# Designing a nanobody against a CHCH domain-containing protein from Scenedesmaceae

Target sequence: MPPQQNAAGTNSDRYMRAFASSLAACSAQAQAYGKCLSDRLPEVEKGCCQREFQSLKQCFVKEFKARKRG

Starting nanobody, numbered sequentially along the chain: EVQLVESGGGLVQPGGSLRLSCAASGVTFGPIAVGWFRQAPGKGREFVATHLAILSISRTNYADSVKGRFTISRDNAGNSVYLQMNSLRAEDTAVYYCLFVTLEGLLRGEEYFYWGQGTQVTVSS

Here is the predicted structure of the unmutated complex.
Amino acid sequence: MPPQQNAAGTNSDRYMRAFASSLAACSAQAQAYGKCLSDRLPEVEKGCCQREFQSLKQCFVKEFKARKRG
Amino acid sequence: EVQLVESGGGLVQPGGSLRLSCAASGVTFGPIAVGWFRQAPGKGREFVATHLAILSISRTNYADSVKGRFTISRDNAGNSVYLQMNSLRAEDTAVYYCLFVTLEGLLRGEEYFYWGQGTQVTVSS
């Protein structure tokens, strides 16, 4: 989970807030990815949850684009 | 870039305690998952503990062999993770590695897994 941001108002802070809110808008996909990672123990490695990661990415990219000009 | 440094290992007698730390630098967003793994001489890497924290979900898992003795935790900033190890036994002797999983590469479609270099824990009288 990204850290709770201070309300500083910088461009970097705005980017971080957009990232966090976009991830929140994709909560179902993020939870599915996180659960998949948890279920793959003890053999967690890059790519083991590719389907869940791609679903999260597709949602996140859409949501993030909507926010970077907002 | 991102670097993970484990510390807190050492030599301890059976029944003793150690607290391992894993500090991350270069991370822009906190990890969604952190974990501890260990590798004893001549054996494969073994899962010890994980903490998943994504959005409102928080889940902690432990290997059966360490339940009730080890506790994983994180500081508020999320860039450090800890493993409190109590009631240590000889079979806990291993090199302990931390793992961070982050979403920094999400826009580029890339998964970022980061492993530490390891810290030695030796439980011996």
């Amino acid at each position: 989970m990204p850290p709770q941001q201070n309300a500083a108002g910088t461009n970097s802070d705005r980017y971080m807030r957009a990232f966090a809110s976009s991830l929140a808008a994709c909560s179902a996909q993020a939870q599915a990815y996180g659960k998949c990672l948890s279920d793959r123990l003890p053999e967690v490695e890059k790519g083991c949850c590719q389907r869940e990661f791609q679903s999260l990415k597709q949602c996140f990219v859409k949501e993030f684009k909507a926010r970077k000009r907002g | 870039e991102v670097q993970l440094v484990e510390s807190g290992g050492g030599l301890v007698q059976p029944g003793g305690s150690l607290r391992l730390s894993c500090a991350a630098s270069g991370v822009t967003f906190g990890p969604i998952a952190v974990g501890w793994f260990r590798q004893a001489p001549g054996k494969g890497r073994e899962f010890v503990a994980t903490h998943l924290a994504i959005l409102s979900i928080s889940r902690t898992n432990y290997a059966d062999s360490v339940k009730g003795r080890f506790t994983i935790s994180r500081d508020n900033a999320g860039n450090s993770v800890y493993l409190q190890m109590n009631s240590l036994r000889a079979e806990d002797t291993a090199v302990y590695y931390c793992l961070f999983v982050t979403l920094e590469g999400l826009l580029r479609g890339e998964e970022y897994f980061y492993w530490g270099q390891g810290t030695q824990v030796t439980v011996s009288s």

Every structure and every effect on binding described here is a computed prediction, not a measurement.

## Step 1: G30S

Gly30, in the binder's CDR1, only grazes the target's Met1. With serine in its place, predicted affinity is essentially unchanged. Ser30 makes no lasting contact, so its hydroxyl probably has nothing to act on, although binder Phe37 now meets target Val44. The starting sequence remains the working design.

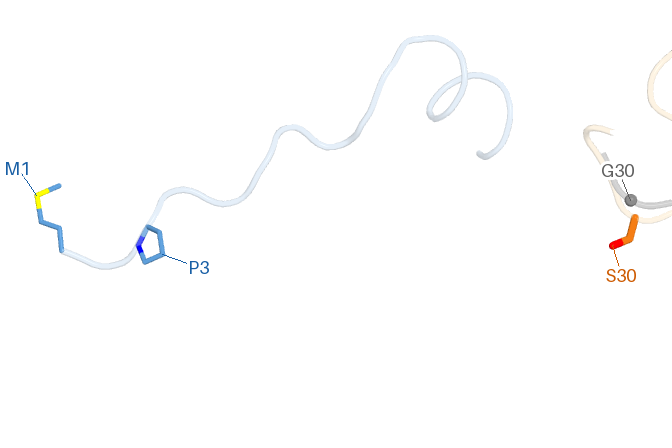
G30S near target Met1 and Pro3, with the old side chain gray, the new one orange and target residues blue. Dashes in these pictures mark polar contacts in a single prediction; only those that persist from model to model count as bonds in the text.

## Step 2: A33L

Ala33 in CDR1 has no consistent contact with the target. Replacing it with leucine has a positive predicted effect, and A33L enters the working design. Leu33 makes no steady contact either, but binder Leu103 gains one with target Phe19. The larger side chain may help position the binding loops, though the contacts do not establish this.

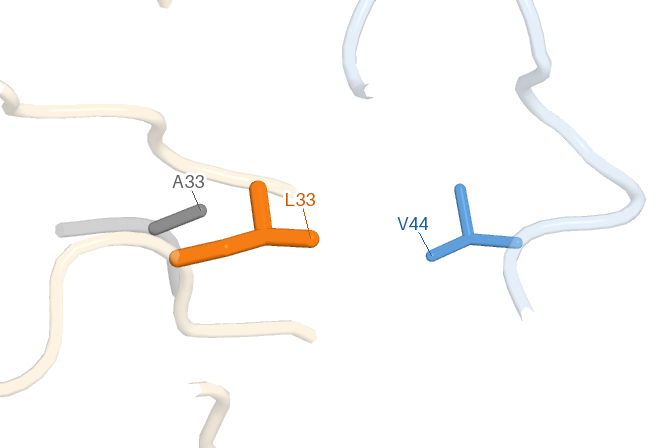
A33L shown with target Val44.

## Step 3: L106P

Leu106 in CDR3 lies against the target's helical Phe53, Leu56, Lys57 and Phe60. The proline variant is far inferior by the score and is dropped. Pro106 retains only Phe53, and binder Phe47 loses target Leu41. Proline probably cannot fill this largely hydrophobic patch, and its ring may also distort the loop.

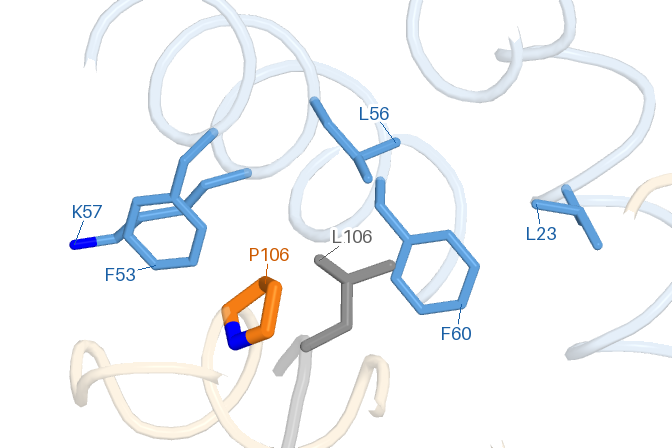
L106P among target Leu23, Phe53, Leu56, Lys57 and Phe60.

## Step 4: I54V

Ile54 in CDR2 rests on target Ala30, and valine shortens it by one carbon. Predicted affinity is higher, so I54V joins A33L in the working design. Val54 touches both Ala30 and Gln31. Elsewhere, binder Phe37 gains target Val44, while binder Leu103 loses target Phe19. A compact hydrophobic side chain seems to fit this helix surface more closely.

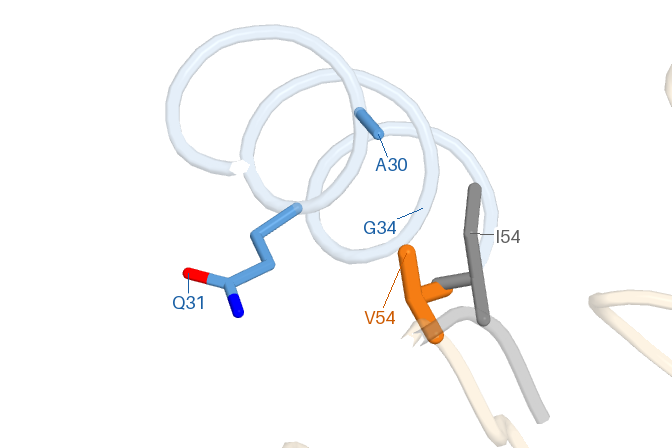
I54V beside target Ala30, Gln31 and Gly34.

## Step 5: T28A

Thr28 in CDR1 contacts target Met16. Trimming it to alanine has a neutral predicted effect, and the working design keeps threonine. Ala28 still reaches Met16, which suggests that this contact does not need threonine's hydroxyl or branching. Binder Arg59 also gains a hydrogen bond to target Ser38, without evident benefit.

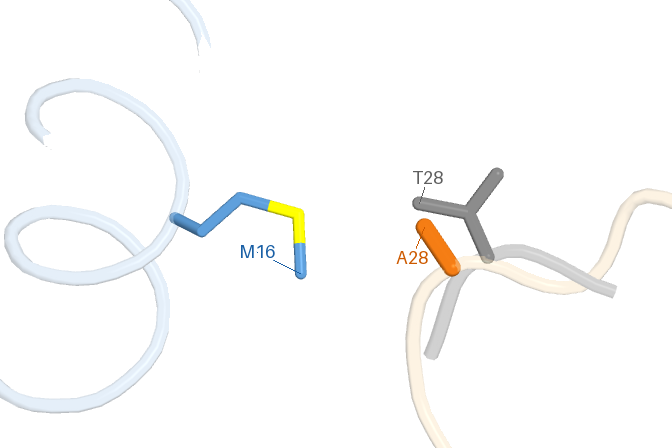
T28A next to target Met16.

## Step 6: G109P

Gly109 in CDR3 brushes target Phe53 and Lys57. With proline here, predicted affinity is much lower, so glycine stays. Pro109 only skims Lys57, and the binder shifts on the target. Binder Leu33 picks up Leu41 and Val44, which framework Phe47 and Phe37 respectively lose, and binder Leu52 moves from target Gly34 to Leu37. Proline's restricted backbone probably reshapes CDR3 enough to disturb distant contacts.

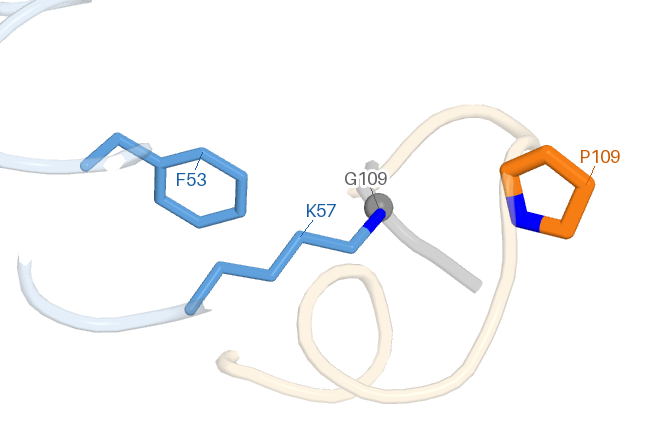
G109P with target Phe53 and Lys57.

## Step 7: G109D

The same glycine, in glancing contact with target Phe53 and Lys57, now becomes aspartate. The predicted effect is strongly negative, and the replacement is discarded. Yet Asp109 hydrogen-bonds to target Gln54 and lies against Lys57, forming a salt bridge with it. These contacts do not explain the loss. One possibility is that another negative charge is costly beside the binder's Glu110 and Glu111.

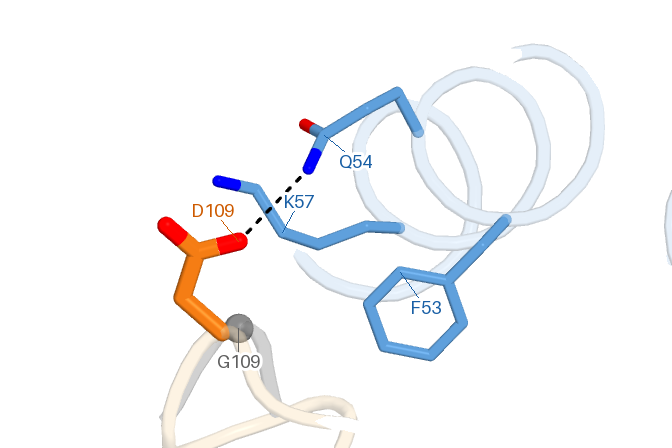
G109D with target Phe53, Gln54 and Lys57.

## Step 8: F113Y

Phe113 in CDR3 sits against a target loop at Val44, Glu45 and Lys46. Tyrosine, which adds a hydroxyl to the ring, is inferior by the score and is not kept. Tyr113 hydrogen-bonds to the Glu45 backbone and still touches Glu45 and Lys46, but leaves Val44. Binder Phe37 also loses Val44, and binder Thr28 loses target Met16. Accommodating the hydroxyl may cost more in hydrophobic packing than the new bond returns.

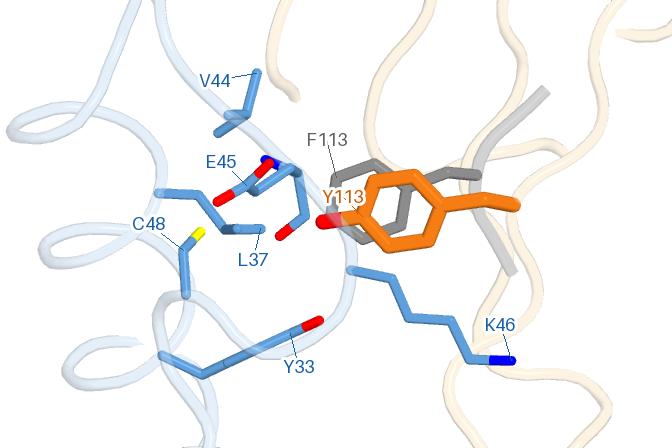
F113Y amid target Tyr33, Leu37, Val44, Glu45, Lys46 and Cys48.

## Step 9: E110M

Glu110 in CDR3 makes only marginal contact with target Phe53. Exchanging it for uncharged methionine leaves predicted affinity about where it was, and glutamate is retained. Met110 engages Phe53 just as lightly. This position appears too peripheral for added hydrophobicity to help.

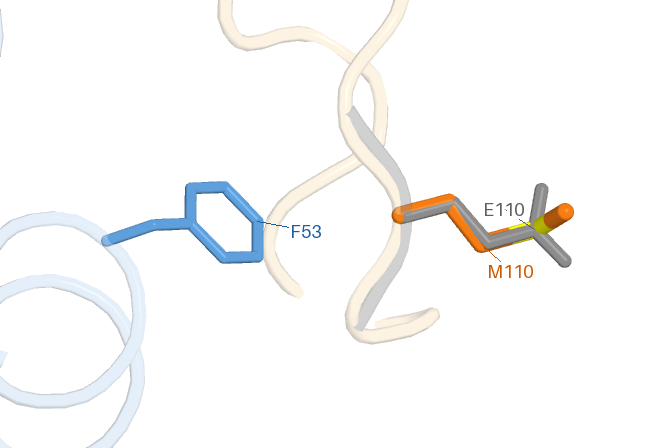
E110M near target Phe53.

## Step 10: L52N

Leu52 in CDR2 covers Gly34 and Lys35 on a target helix. Asparagine is similar in size but polar, and its predicted effect is negative, so leucine stays. Asn52 merely grazes Gly34 and Ser38, and binder Ile57 loses target Gln31. Because glycine has no side chain, it leaves a shallow patch on the helix, which a nonpolar group probably covers better than an amide.

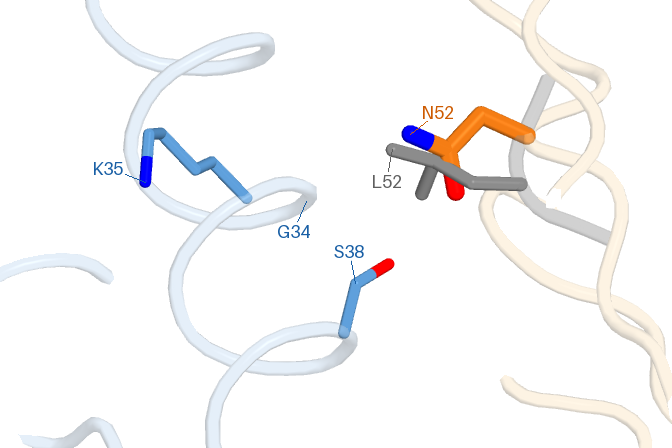
L52N facing target Gly34, Lys35 and Ser38.

## Step 11: G109N

Asparagine now replaces binder Gly109, which lightly touches target Phe53 and Lys57. The variant is about level by the score, and the working design is unchanged. Asn109 hydrogen-bonds to target Gln54 and rests on Lys57. Binder Arg59 gains a hydrogen bond to target Ser38, while binder Thr28 loses target Met16. A side chain evidently fits here, so aspartate's penalty probably comes from its charge rather than its size.

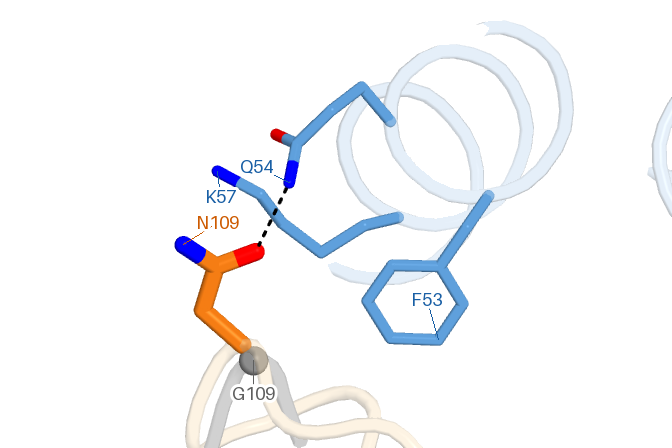
G109N alongside target Phe53, Gln54 and Lys57.

## Step 12: V54N

Val54 in CDR2 contacts target Ala30 and Gln31. Predicted affinity is lower with asparagine, and valine is kept. Asn54 has no stable target contact. Its neighbor Leu55 slips from target Ala24 and Ser27 toward Ala30, binder Phe37 loses target Val44, and binder Leu33 gains target Leu37. The polar amide seems unable to seat this part of CDR2 against the helix.

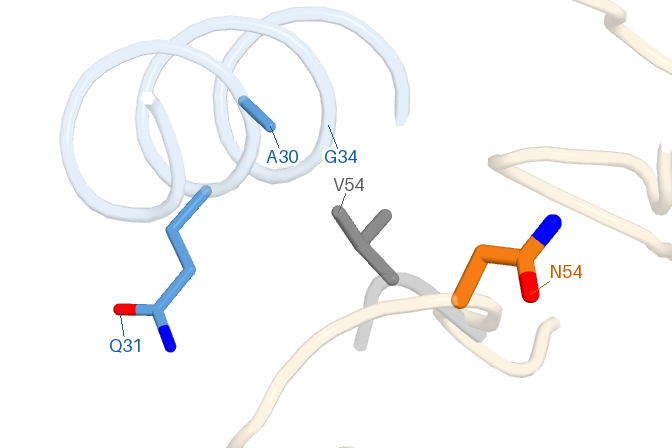
V54N near target Ala30, Gln31 and Gly34.

## Step 13: R59Y

Arg59 in CDR2 forms a salt bridge with target Asp39. A tyrosine replacement proves inferior by the score and is set aside. Tyr59 leans on target Ser38, but the salt bridge is gone. A ring against a small polar residue is probably a poor exchange for a pair of complementary charges.

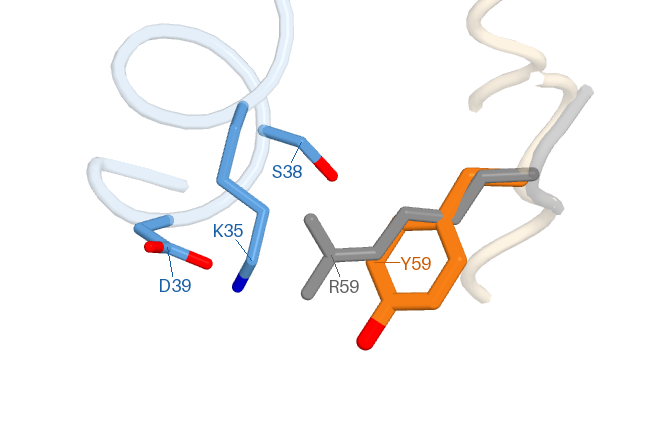
R59Y beside target Lys35, Ser38 and Asp39.

## Step 14: V54T

Binder Val54, lying on target Ala30 and Gln31, becomes threonine, which keeps the branched shape but swaps a methyl for a hydroxyl. The predicted effect is negative, so valine remains. Thr54 holds only Ala30. In the binder, Ile32 moves from target Tyr33 to Ala30, Leu33 gains target Leu37, and Phe37 and Leu55 lose target Val44 and Ser27 respectively. Taken with isoleucine and asparagine, this suggests that the site favors a side chain both small and nonpolar.

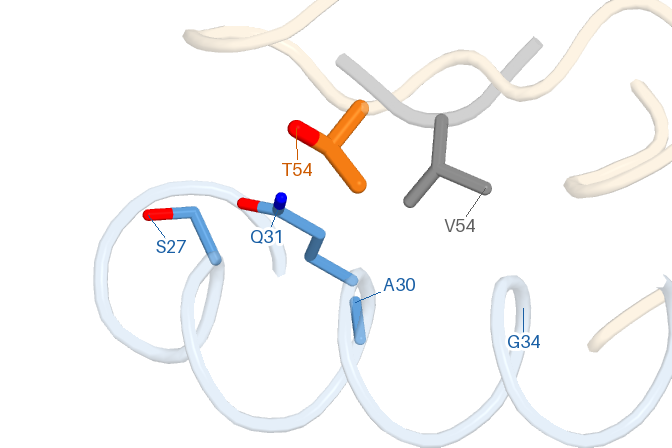
V54T with target Ser27, Ala30, Gln31 and Gly34.

## Step 15: L55F

Leu55 in CDR2 lies over target Leu23, Ala24 and Ser27. Phenylalanine is superior by the score, and L55F is added to the working design. Phe55 keeps those contacts and extends to Ala30 and Gln31. Binder Leu52 also gains target Ser38, and binder Leu107 gains target Tyr15 and Phe19. The small alanine and serine side chains probably leave room for a broad ring to lie along the helical surface.

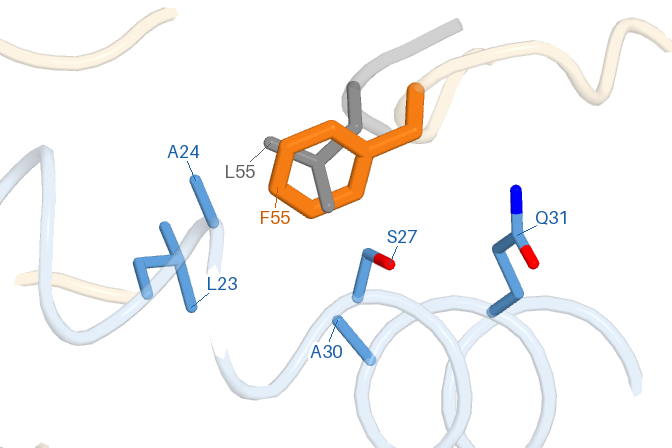
L55F against target Leu23, Ala24, Ser27, Ala30 and Gln31.

## Step 16: I57L

Ile57 in CDR2 touches target Gln31 and Lys35. Its isomer leucine makes no appreciable difference to predicted affinity, so isoleucine stays. Leu57 keeps both partners. The backbone of binder Val54 gains a hydrogen bond to Gln31, while binder Phe55 loses Gln31 and binder Leu52 loses target Ser38. These changes may offset one another, and either branching pattern seems acceptable.

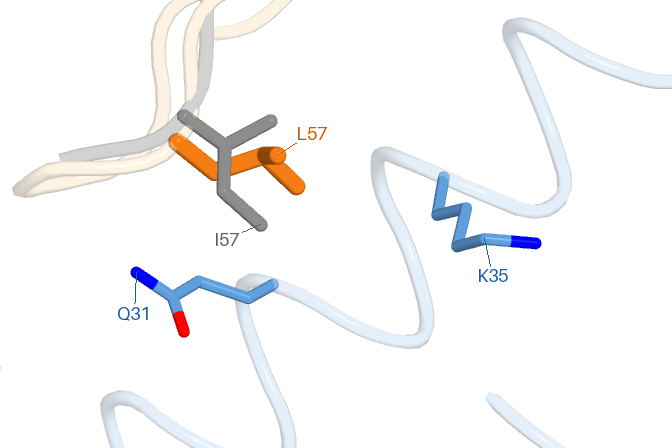
I57L next to target Gln31 and Lys35.

## Step 17: E111Y

Glu111 in CDR3 hydrogen-bonds to target Tyr33 and the backbone of Gly47, while nestling against Tyr33, Lys46 and Phe53. Tyrosine gives a much lower predicted affinity and is rejected. Tyr111 touches only Lys46 and Gly47, with neither hydrogen bond. Binder Phe37, Leu52 and Leu107 also lose target Val44, Ser38 and Phe19 respectively. The carboxylate probably anchors CDR3 between a target helix and loop in a way the bulky phenol cannot.

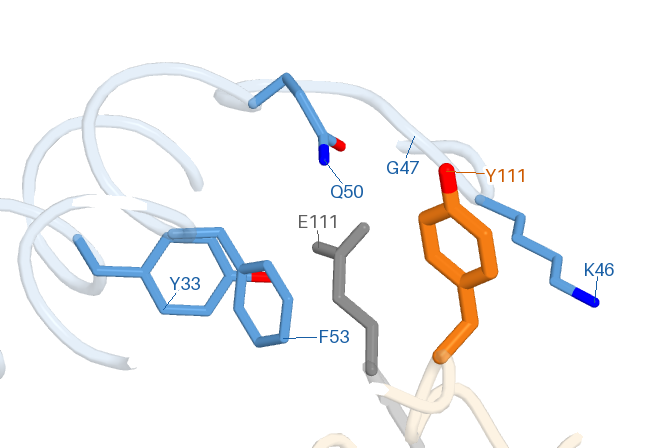
E111Y among target Tyr33, Lys46, Gly47, Gln50 and Phe53.

## The final design: A33L+I54V+L55F

The best design overall carries A33L+I54V+L55F. It is far superior to the start by the score, and its interface is predicted with confidence.

Final sequence: EVQLVESGGGLVQPGGSLRLSCAASGVTFGPILVGWFRQAPGKGREFVATHLAVFSISRTNYADSVKGRFTISRDNAGNSVYLQMNSLRAEDTAVYYCLFVTLEGLLRGEEYFYWGQGTQVTVSS

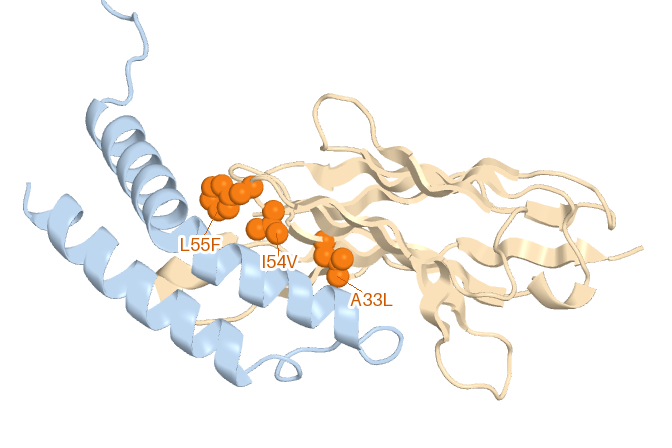
The whole final complex, with the target pale blue, the binder pale orange and side chains that differ from the start as orange spheres.

## What this target wants from a binder

In CDR2, the predictions favor nonpolar side chains sized to the target's helical surface from Leu23 to Ser38. That means an aromatic ring at binder position 55, compact valine at 54, leucine at 52, and either isoleucine or leucine at 57. At the edge of this patch, binder Arg59 supplies a positive charge for target Asp39. In CDR1, leucine is favored over alanine at 33, apparently for an indirect reason.

In CDR3, the predictions favor Leu106 against the target's Phe53, Leu56 and Phe60, Glu111 bonded to target Tyr33 and Gly47, and Phe113 on the target loop around Val44. Binder Phe29, Phe47, Leu103 and Leu107 also make hydrophobic contacts, but no replacement tests them. Positions 28, 30 and 110 are indifferent to the replacements tried.

The predictions disfavor polar residues at binder positions 52 and 54, proline at 106 or 109, aspartate at 109, and tyrosine at 59, 111 or 113. A new hydrogen bond or salt bridge does not by itself raise predicted affinity. The gains at this interface appear to come from a better hydrophobic fit that leaves the existing polar anchors in place.